# Substitutions in an antibody Fv against prefoldin subunit 1

The target was prefoldin subunit 1 from Galdieria: MEETVGQLRKEDLQRLYELQRHIYTLASQIESLEREKRIKEITLQQLQASTHHKPTVYQSVGRLFVLEDYDTLISSLNKEMEILGEQIRTKQKLKSQFEAKWESSRLTSVPKT

The starting antibody Fv, numbered sequentially along each chain, was: VH: EVQLVESGGGLVKPGGSLKLSCTASGFTFSDYDMSWVRQTPEKRLEWVAFISAGGALTYYPDTVKGRFTISRDNAENTLYLQMSSLKSEDTAIYYCAREEENAFDYWGLGTTLTVSS VL: DIQMTQSPSSLSASLGGRVTITCKASQDILDILAWYQHKPGKGPRLLIHYDFTLHPGIPSRFSGSGSGRDYSFSISNLEPEDVATYYCLQNYYGPSFGAGTKLELK

The two are predicted to dock like this:
Amino acid sequence: MEETVGQLRKEDLQRLYELQRHIYTLASQIESLEREKRIKEITLQQLQASTHHKPTVYQSVGRLFVLEDYDTLISSLNKEMEILGEQIRTKQKLKSQFEAKWESSRLTSVPKT
Amino acid sequence: EVQLVESGGGLVKPGGSLKLSCTASGFTFSDYDMSWVRQTPEKRLEWVAFISAGGALTYYPDTVKGRFTISRDNAENTLYLQMSSLKSEDTAIYYCAREEENAFDYWGLGTTLTVSS
Amino acid sequence: DIQMTQSPSSLSASLGGRVTITCKASQDILDILAWYQHKPGKGPRLLIHYDFTLHPGIPSRFSGSGSGRDYSFSISNLEPEDVATYYCLQNYYGPSFGAGTKLELK
Repeated sequence: MEETVGQLRKEDLQRLYELQRHIYTLASQIESLEREKRIKEITLQQLQASTHHKPTVYQSVGRLFVLEDYDTLISSLNKEMEILGEQIRTKQKLKSQFEAKWESSRLTSVPKT
Repeated sequence: EVQLVESGGGLVKPGGSLKLSCTASGFTFSDYDMSWVRQTPEKRLEWVAFISAGGALTYYPDTVKGRFTISRDNAENTLYLQMSSLKSEDTAIYYCAREEENAFDYWGLGTTLTVSS
Repeated sequence: DIQMTQSPSSLSASLGGRVTITCKASQDILDILAWYQHKPGKGPRLLIHYDFTLHPGIPSRFSGSGSGRDYSFSISNLEPEDVATYYCLQNYYGPSFGAGTKLELK
């Protein structure tokens, strides 16, 4: 199986390169968001597994810790995870659209032989 | 068969509040991001609010941020726009729009808001 | 915000003819551009979306092209039902519309 190799104009190559840069940027952003969401999932699991009486817990705010109600902390974590999940979905949809355009543009930029 | 029906428009004085509704049918509402888009008296189209399918993510342009709140009830297939601190510049026809493939693929007929002394 | 400069603001053409409307973006929008038809008393109708794709049910006499910042929309074989106002939309940087082009038949 050999890819058809044609001569691409400089402008067409620059367009494909720029599209690849955007795909890479989205992939990096998605990875970062997924990591953040996973950290919050683990935090939630640990809080729920270790508490029998809903104790008052501290919340990290940068390098500071703030006293926080357990129910408020659980609600905040769930809300943040919902936001992260929808940010990931939105970026994945855009990334998929760019990947489809990149593949289409690559094929249509190949000279007819 | 995709239908979007806006309601709740009317005449309001400056500084007032109004809540618009949009009832969706003919598709799985909870699968789609939604927006409000308005047409000004000058016939310009302006996007005014976005909400993600799950309702967790919202965006607004600076012109309405802090005054408008988009929300949705996926169990009732209804989109909302709560508007407050209304200005004469907010006079427009307000459209409910479904987002797909980075475009608004279906729109309602619109509901008219007039902000006038 | 991305500025969309749409031209002309109005145009008049003969039945069966061809018209072209342009939109220029203030930045590269990577072909994430849509074209709408709007008639009074109705909601806008999507004609063409991302990557110059015709929306289902839209006749092939409607077409779009362009790249980068410069985009064009054409209607061939004009019919009476094509009398409307047409708008471009970019949605790469959050949605912004062109000012619209009012099409009339001679």

Every complex described here was modeled, so the structures and binding outcomes are predictions rather than measurements.

## Trial 1: Heavy-chain E101A

The heavy-chain substitution E101A, in CDR-H3, had a negative predicted effect, and the starting design remained the template. Glutamate and alanine both only grazed target Q97, so the local contacts did not explain the result. Elsewhere, light-chain Y50 lost its packing against target K101.

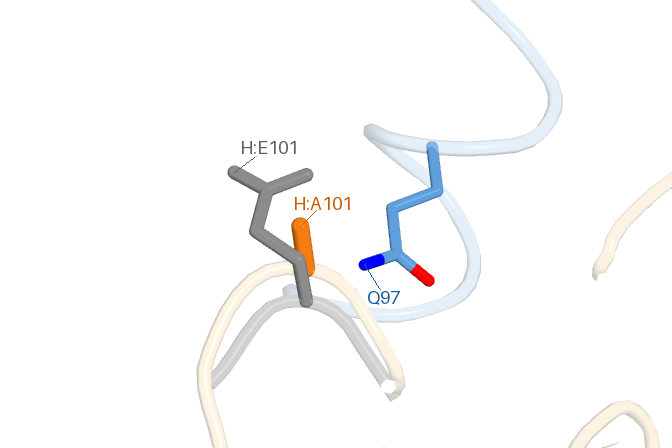
Heavy-chain E101A beside target Q97, with the old side chain in gray, the new one in orange and the target in blue. Each close-up shows one of several predicted models, with close polar atoms joined by dashes; the text goes by what most predictions agree on, which may be fewer bonds.

## Trial 2: Heavy-chain A56L

For heavy-chain A56L, in CDR-H2, the predicted effect was negative. The alanine had nestled against target E82, I83 and E86, with its backbone hydrogen-bonded to E86. The leucine variant could not be placed reliably on the target, which suggested too little room for a larger side chain.

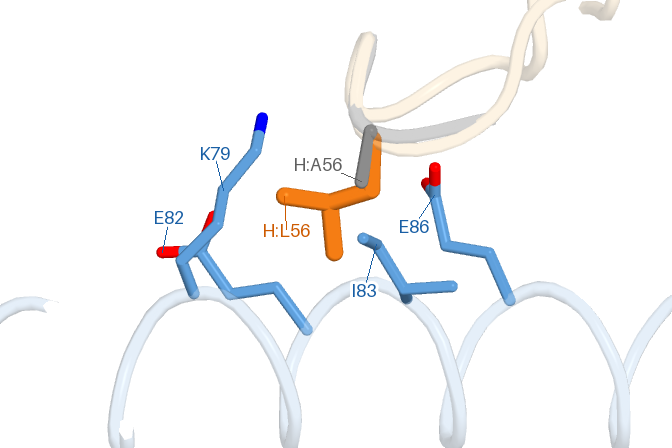
Heavy-chain A56L laid onto the template's pose, with target K79, E82, I83 and E86.

## Trial 3: Light-chain L30M

Light-chain L30M, in CDR-L1, had a positive predicted effect and became the template. Leucine had rested against target H22 and F98, and methionine kept both while also reaching L19. Its longer, flexible side chain probably fitted this largely nonpolar patch better, enough to offset a new approach between the like charges of light-chain D28 and target E18.

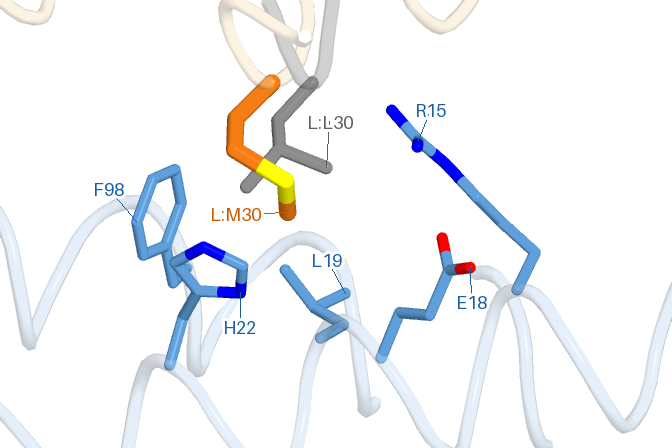
Light-chain L30M with target R15, E18, L19, H22 and F98.

## Trial 4: Light-chain Y92T

In CDR-L3, light-chain Y92T gave a negative predicted effect. Tyrosine had hydrogen-bonded to target H22 and lain against H22, L94 and F98, whereas threonine touched only F98. Among other shifts, light-chain Y50 lost its packing against target Q97 and F98. Threonine was probably too short to replace the ring and hydroxyl at target H22.

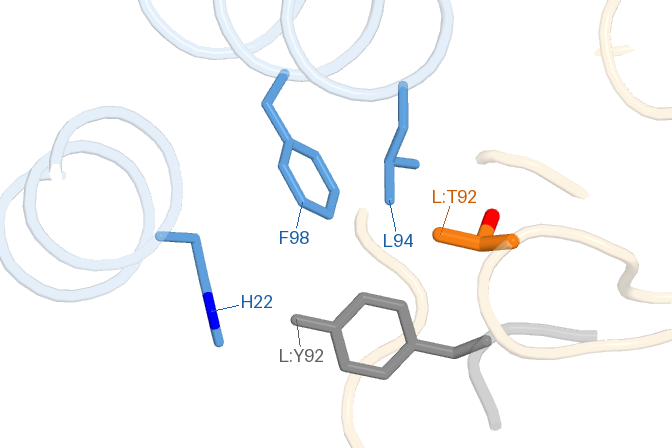
Light-chain Y92T with target H22, L94 and F98.

## Trial 5: Heavy-chain E99Q and N102S

Heavy-chain E99Q and N102S were made together in CDR-H3, and their predicted effect was negative. Position 99 had no persistent target contact in either form, and serine preserved asparagine's hydrogen bond to target Q97. Nearby, heavy-chain E101 lost a hydrogen bond it made to Q97 in the template, and some light-chain packing shifted. Neither substitution could be blamed individually.

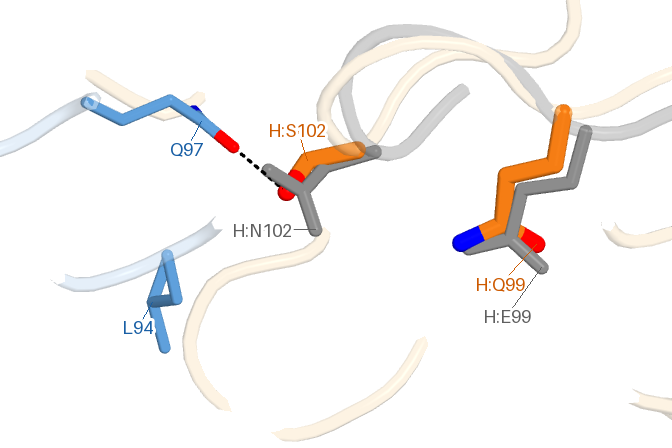
Heavy-chain E99Q and N102S with target L94 and Q97.

## Trial 6: Light-chain I32Y

The predicted effect of light-chain I32Y, in CDR-L1, was negative. Isoleucine had touched only target F98, while tyrosine spread across L94, Q97, F98 and K101 and hydrogen-bonded to Q97. However, light-chain M30 and Y50 both lost contact with target F98. The ring seemed to gain its contacts at its neighbors' expense.

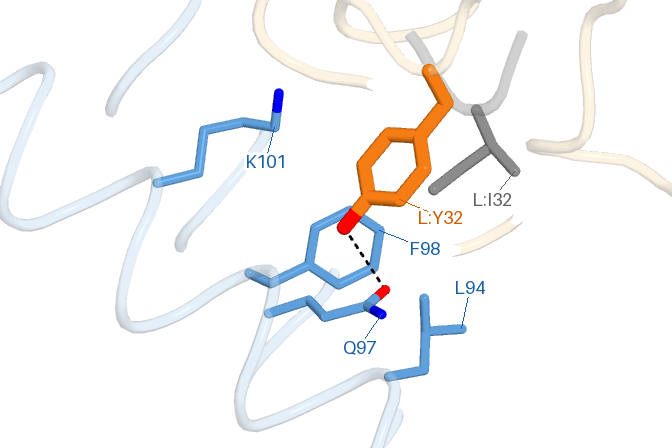
Light-chain I32Y with target L94, Q97, F98 and K101.

## Trial 7: Heavy-chain G55L and light-chain D28Y

Pairing heavy-chain G55L in CDR-H2 with light-chain D28Y in CDR-L1 produced a negative predicted effect. Leucine, like glycine, only brushed target E86, but heavy-chain S52 lost its packing there. The aspartate had formed a salt bridge with target R15, close to E18, and tyrosine found no lasting partner. Either the lost charge pair or a disturbed CDR-H2 could have been responsible.

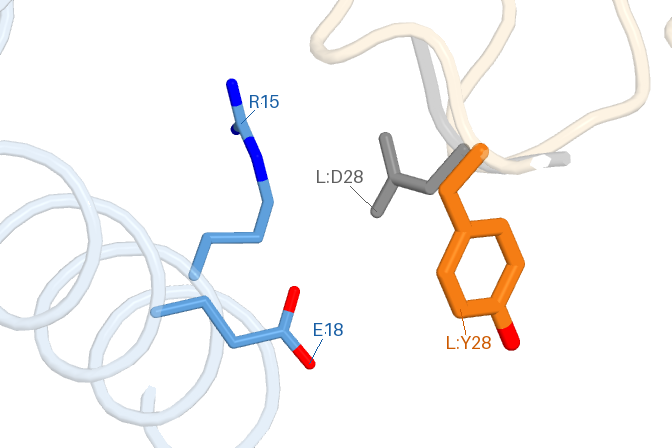
Light-chain D28Y with target R15 and E18.

## Trial 8: Heavy-chain E101D

Heavy-chain E101D was neutral in its predicted effect, so the template kept glutamate. The shorter aspartate gave up the hydrogen bond to target Q97 and only skimmed that residue, suggesting that the bond mattered little. Since alanine had fared worse in trial 1, the charge or polarity of this CDR-H3 position may have counted for more.

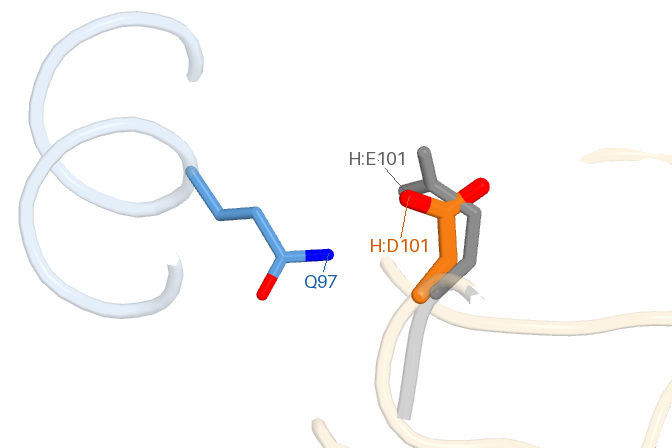
Heavy-chain E101D beside target Q97.

## Trial 9: Heavy-chain L57I

With heavy-chain L57I, in CDR-H2, the predicted effect was strongly negative. Leucine had lain along target E86 and Q87, with a backbone hydrogen bond to E86, and the isoleucine variant yielded no trustworthy binding arrangement. The two residues are the same size, but isoleucine branches next to the backbone, which may have distorted a closely fitted loop.

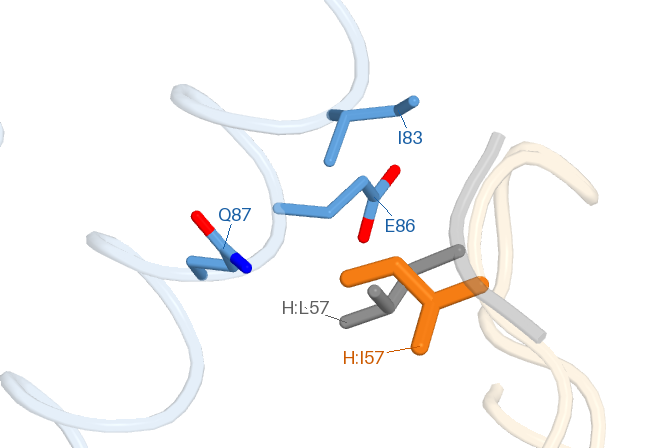
Heavy-chain L57I with target I83, E86 and Q87.

## Trial 10: Light-chain Y50W

Light-chain Y50W, in CDR-L2, had essentially no predicted effect and was not carried forward. Tyrosine had covered target Q97, F98 and K101, and tryptophan retained Q97 and K101. Light-chain D31 gained packing against target K101, while heavy-chain E101 lost its bond to target Q97. Either aromatic ring appeared adequate against these long side chains.

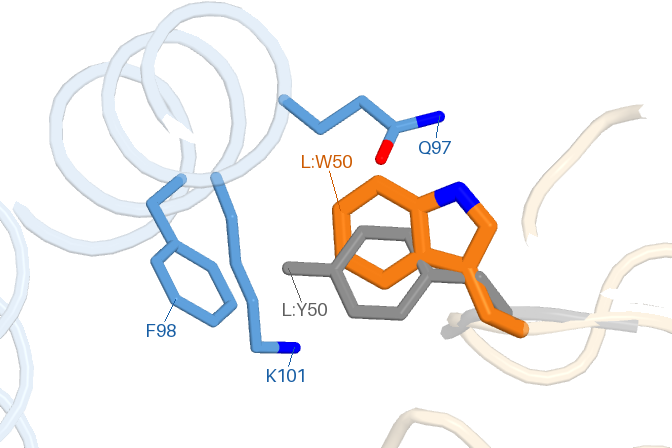
Light-chain Y50W with target Q97, F98 and K101.

## Trial 11: Light-chain I32W

Light-chain I32W carried a negative predicted effect. Tryptophan reached target L94 and Q97 in addition to isoleucine's partner, F98, but light-chain M30 lost H22 and F98 and met target R15 instead. Both aromatic replacements at position 32 had thus separated the methionine from F98, which pointed to crowding within CDR-L1.

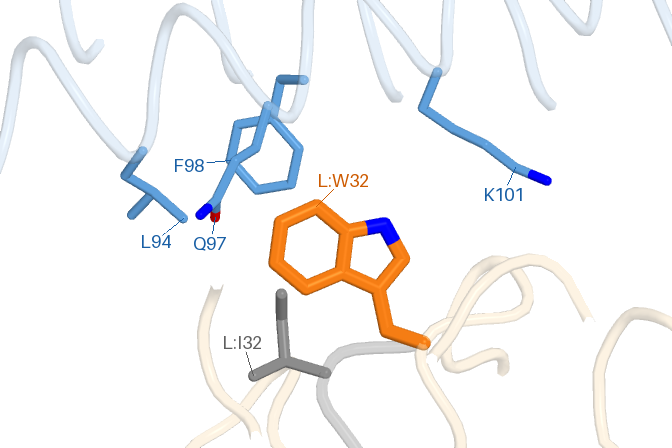
Light-chain I32W with target L94, Q97, F98 and K101.

## Trial 12: Heavy-chain S52H and A53W

When heavy-chain S52H and A53W were combined in CDR-H2, the predicted effect was strongly negative. Serine had sat against target E86 and hydrogen-bonded to it, while alanine lightly touched E86 and R89. No dependable complex emerged for the variant. The two bulky rings probably kept the loop from seating on the helix, though their contributions could not be separated.

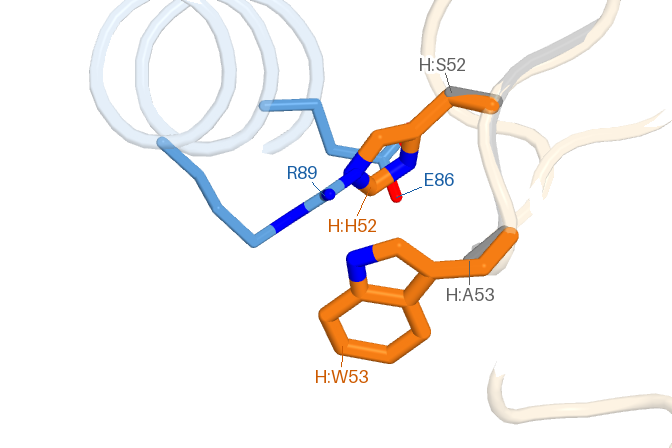
Heavy-chain S52H and A53W laid onto the template's pose, with target E86 and R89.

## Trial 13: Light-chain D31E

For light-chain D31E, in CDR-L1, the predicted effect was positive, and the variant became the template. Aspartate had paired with target K101 in the starting design but had no consistent partner in the template carrying L30M. Glutamate formed a salt bridge with target R15. Its extra methylene plausibly brought the same charge within reach of the arginine.

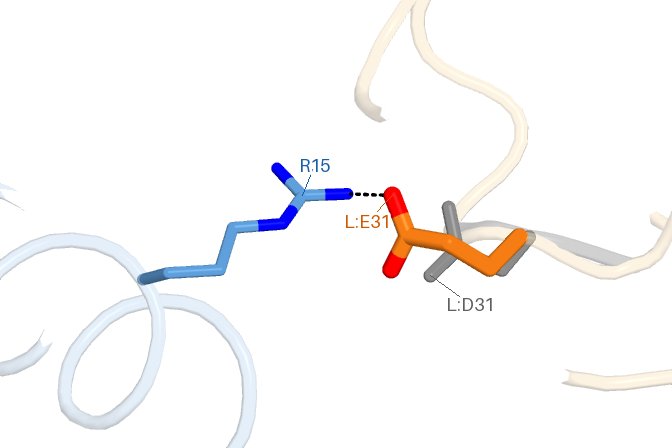
Light-chain D31E beside target R15.

## Trial 14: Light-chain D28K

The charge reversal light-chain D28K had a negative predicted effect. Aspartate had bridged to target R15 despite lying near the acidic E18, and lysine bridged to E18 instead. Although that removed a like-charge pairing, the result suggested that R15 was the more valuable partner, or that a positive charge so near it was unfavorable.

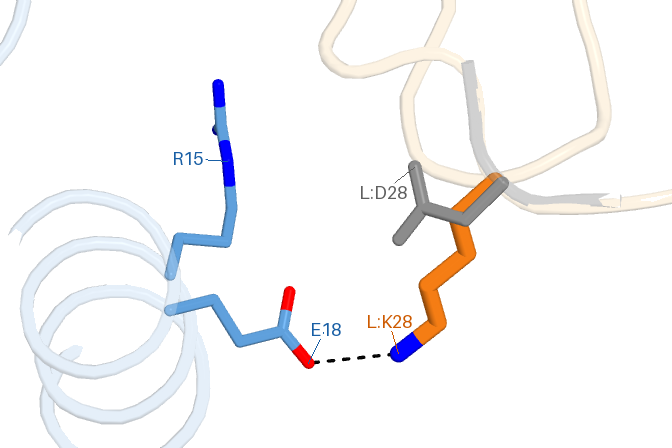
Light-chain D28K with target R15 and E18.

## Trial 15: Heavy-chain S52R

Heavy-chain S52R produced a large negative predicted effect. Serine had supplied a close contact and a hydrogen bond to target E86, and with arginine the antibody's placement became uncertain. Arginine could in principle pair with that glutamate, but the site apparently needed a small hydrogen-bonding group more than an opposite charge.

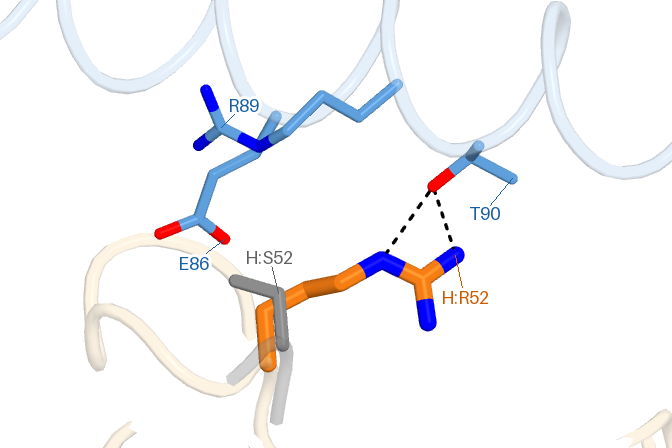
Heavy-chain S52R with target E86, R89 and T90.

## Trial 16: Heavy-chain G54F and G55D

Together, heavy-chain G54F and G55D had a strongly negative predicted effect. Both CDR-H2 glycines had hydrogen-bonded to target E86 through their backbones, and the variant settled into no convincing orientation. Added bulk, the loss of glycine's backbone freedom and a new acid near E86 were all plausible causes that this trial could not distinguish.

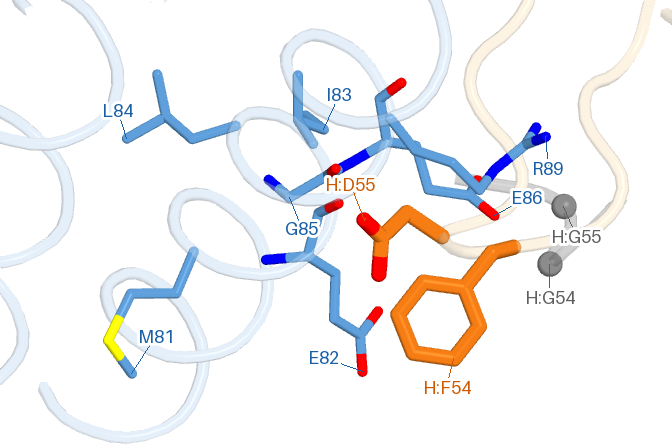
Heavy-chain G54F and G55D laid onto the template's pose, with target M81 through E86 and R89.

## Trial 17: Light-chain D51E

In CDR-L2, light-chain D51E left the prediction about unchanged, and the template retained aspartate. Both acids formed a salt bridge with target K101. Glutamate lost the packing against that lysine, but light-chain Y50 picked it up, and hydrogen bonds to target Q97 appeared nearby. Side-chain length seemed unimportant while the charge pair held.

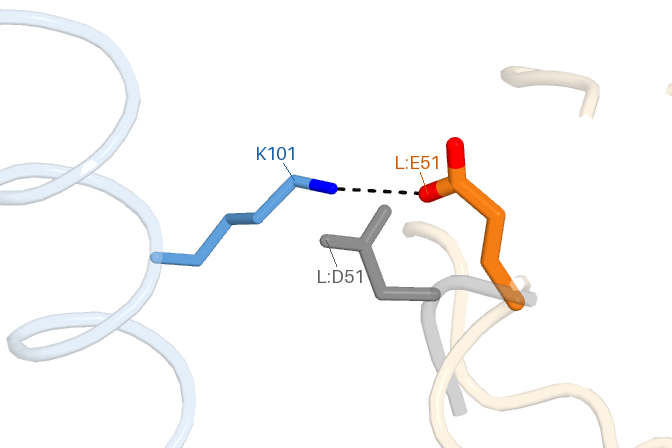
Light-chain D51E beside target K101.

## Trial 18: Heavy-chain N102S and light-chain Y93N

Heavy-chain N102S in CDR-H3, combined with light-chain Y93N in CDR-L3, gave a positive predicted effect, and both were kept. Serine maintained the hydrogen bond to target Q97, while light-chain position 93 made no regular target contact before or after. The backbone of heavy-chain D31 gained a hydrogen bond to target R89, and light-chain Y50 gained packing against target K101, but light-chain Y92 lost target L94 and F98.

These mixed changes did not clearly explain the gain. N102S had also been part of the unfavorable pair in trial 5, and neither substitution was tested alone, so the credit belonged to the combination.

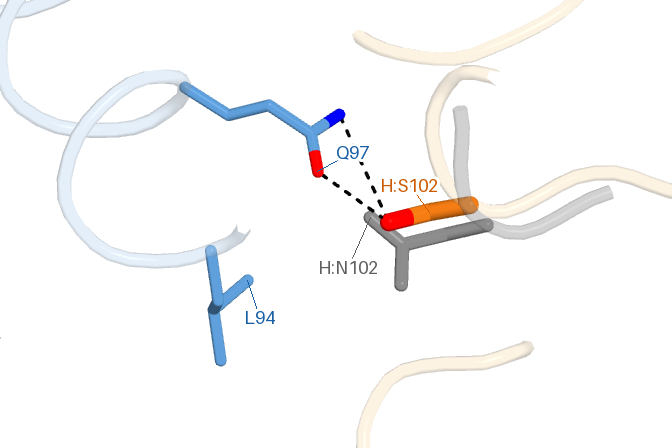
Heavy-chain N102S with target L94 and Q97.

## The final design

The best design carried light-chain L30M, D31E and Y93N with heavy-chain N102S. Relative to the start, their combined predicted effect was strongly positive, and the interface was modeled with confidence.

Its sequence was: VH: EVQLVESGGGLVKPGGSLKLSCTASGFTFSDYDMSWVRQTPEKRLEWVAFISAGGALTYYPDTVKGRFTISRDNAENTLYLQMSSLKSEDTAIYYCAREEESAFDYWGLGTTLTVSS VL: DIQMTQSPSSLSASLGGRVTITCKASQDIMEILAWYQHKPGKGPRLLIHYDFTLHPGIPSRFSGSGSGRDYSFSISNLEPEDVATYYCLQNYNGPSFGAGTKLELK

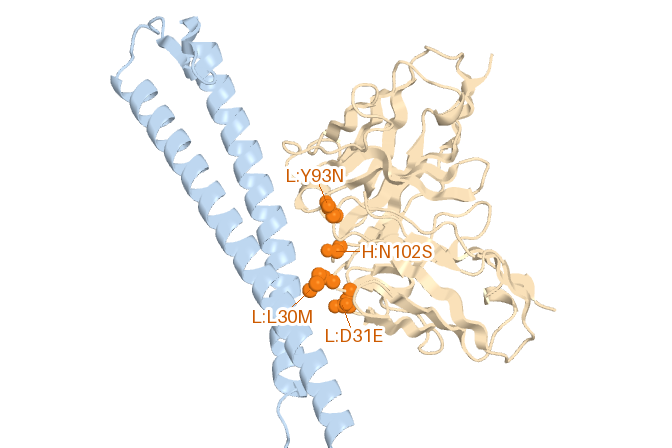
The whole final complex, with the target in pale blue, the binder in pale orange and the side chains that differ from the start as orange spheres.

## What the predictions favored

On the heavy-chain side, the predictions favored a compact CDR-H2 around target E86. That meant a small hydroxyl at S52, backbone hydrogen bonds from G54, G55 and A56, and leucine at position 57. Heavy-chain D33, never varied, formed salt bridges with target R89 and K93, while a small polar residue at heavy-chain 102 bonded to target Q97. Either acid served at heavy-chain 101.

On the light-chain side, they favored flexible M30, modestly sized I32 and aromatic Y92 over the patch formed by target L19, H22 and F98, with an aromatic ring at light-chain 50 against target Q97 and K101. Acids bordered this packing: light-chain D28 paired with target R15, light-chain E31 reached both R15 and K101 in the final model, and either acid at light-chain 51 paired with K101.

The predictions disfavored aromatic bulk at light-chain 32, reversing the charge at light-chain 28, and cutting light-chain Y92 to threonine or heavy-chain E101 to alanine. Above all, they argued against added bulk or altered branching in heavy-chain CDR-H2, where all the largest predicted losses arose.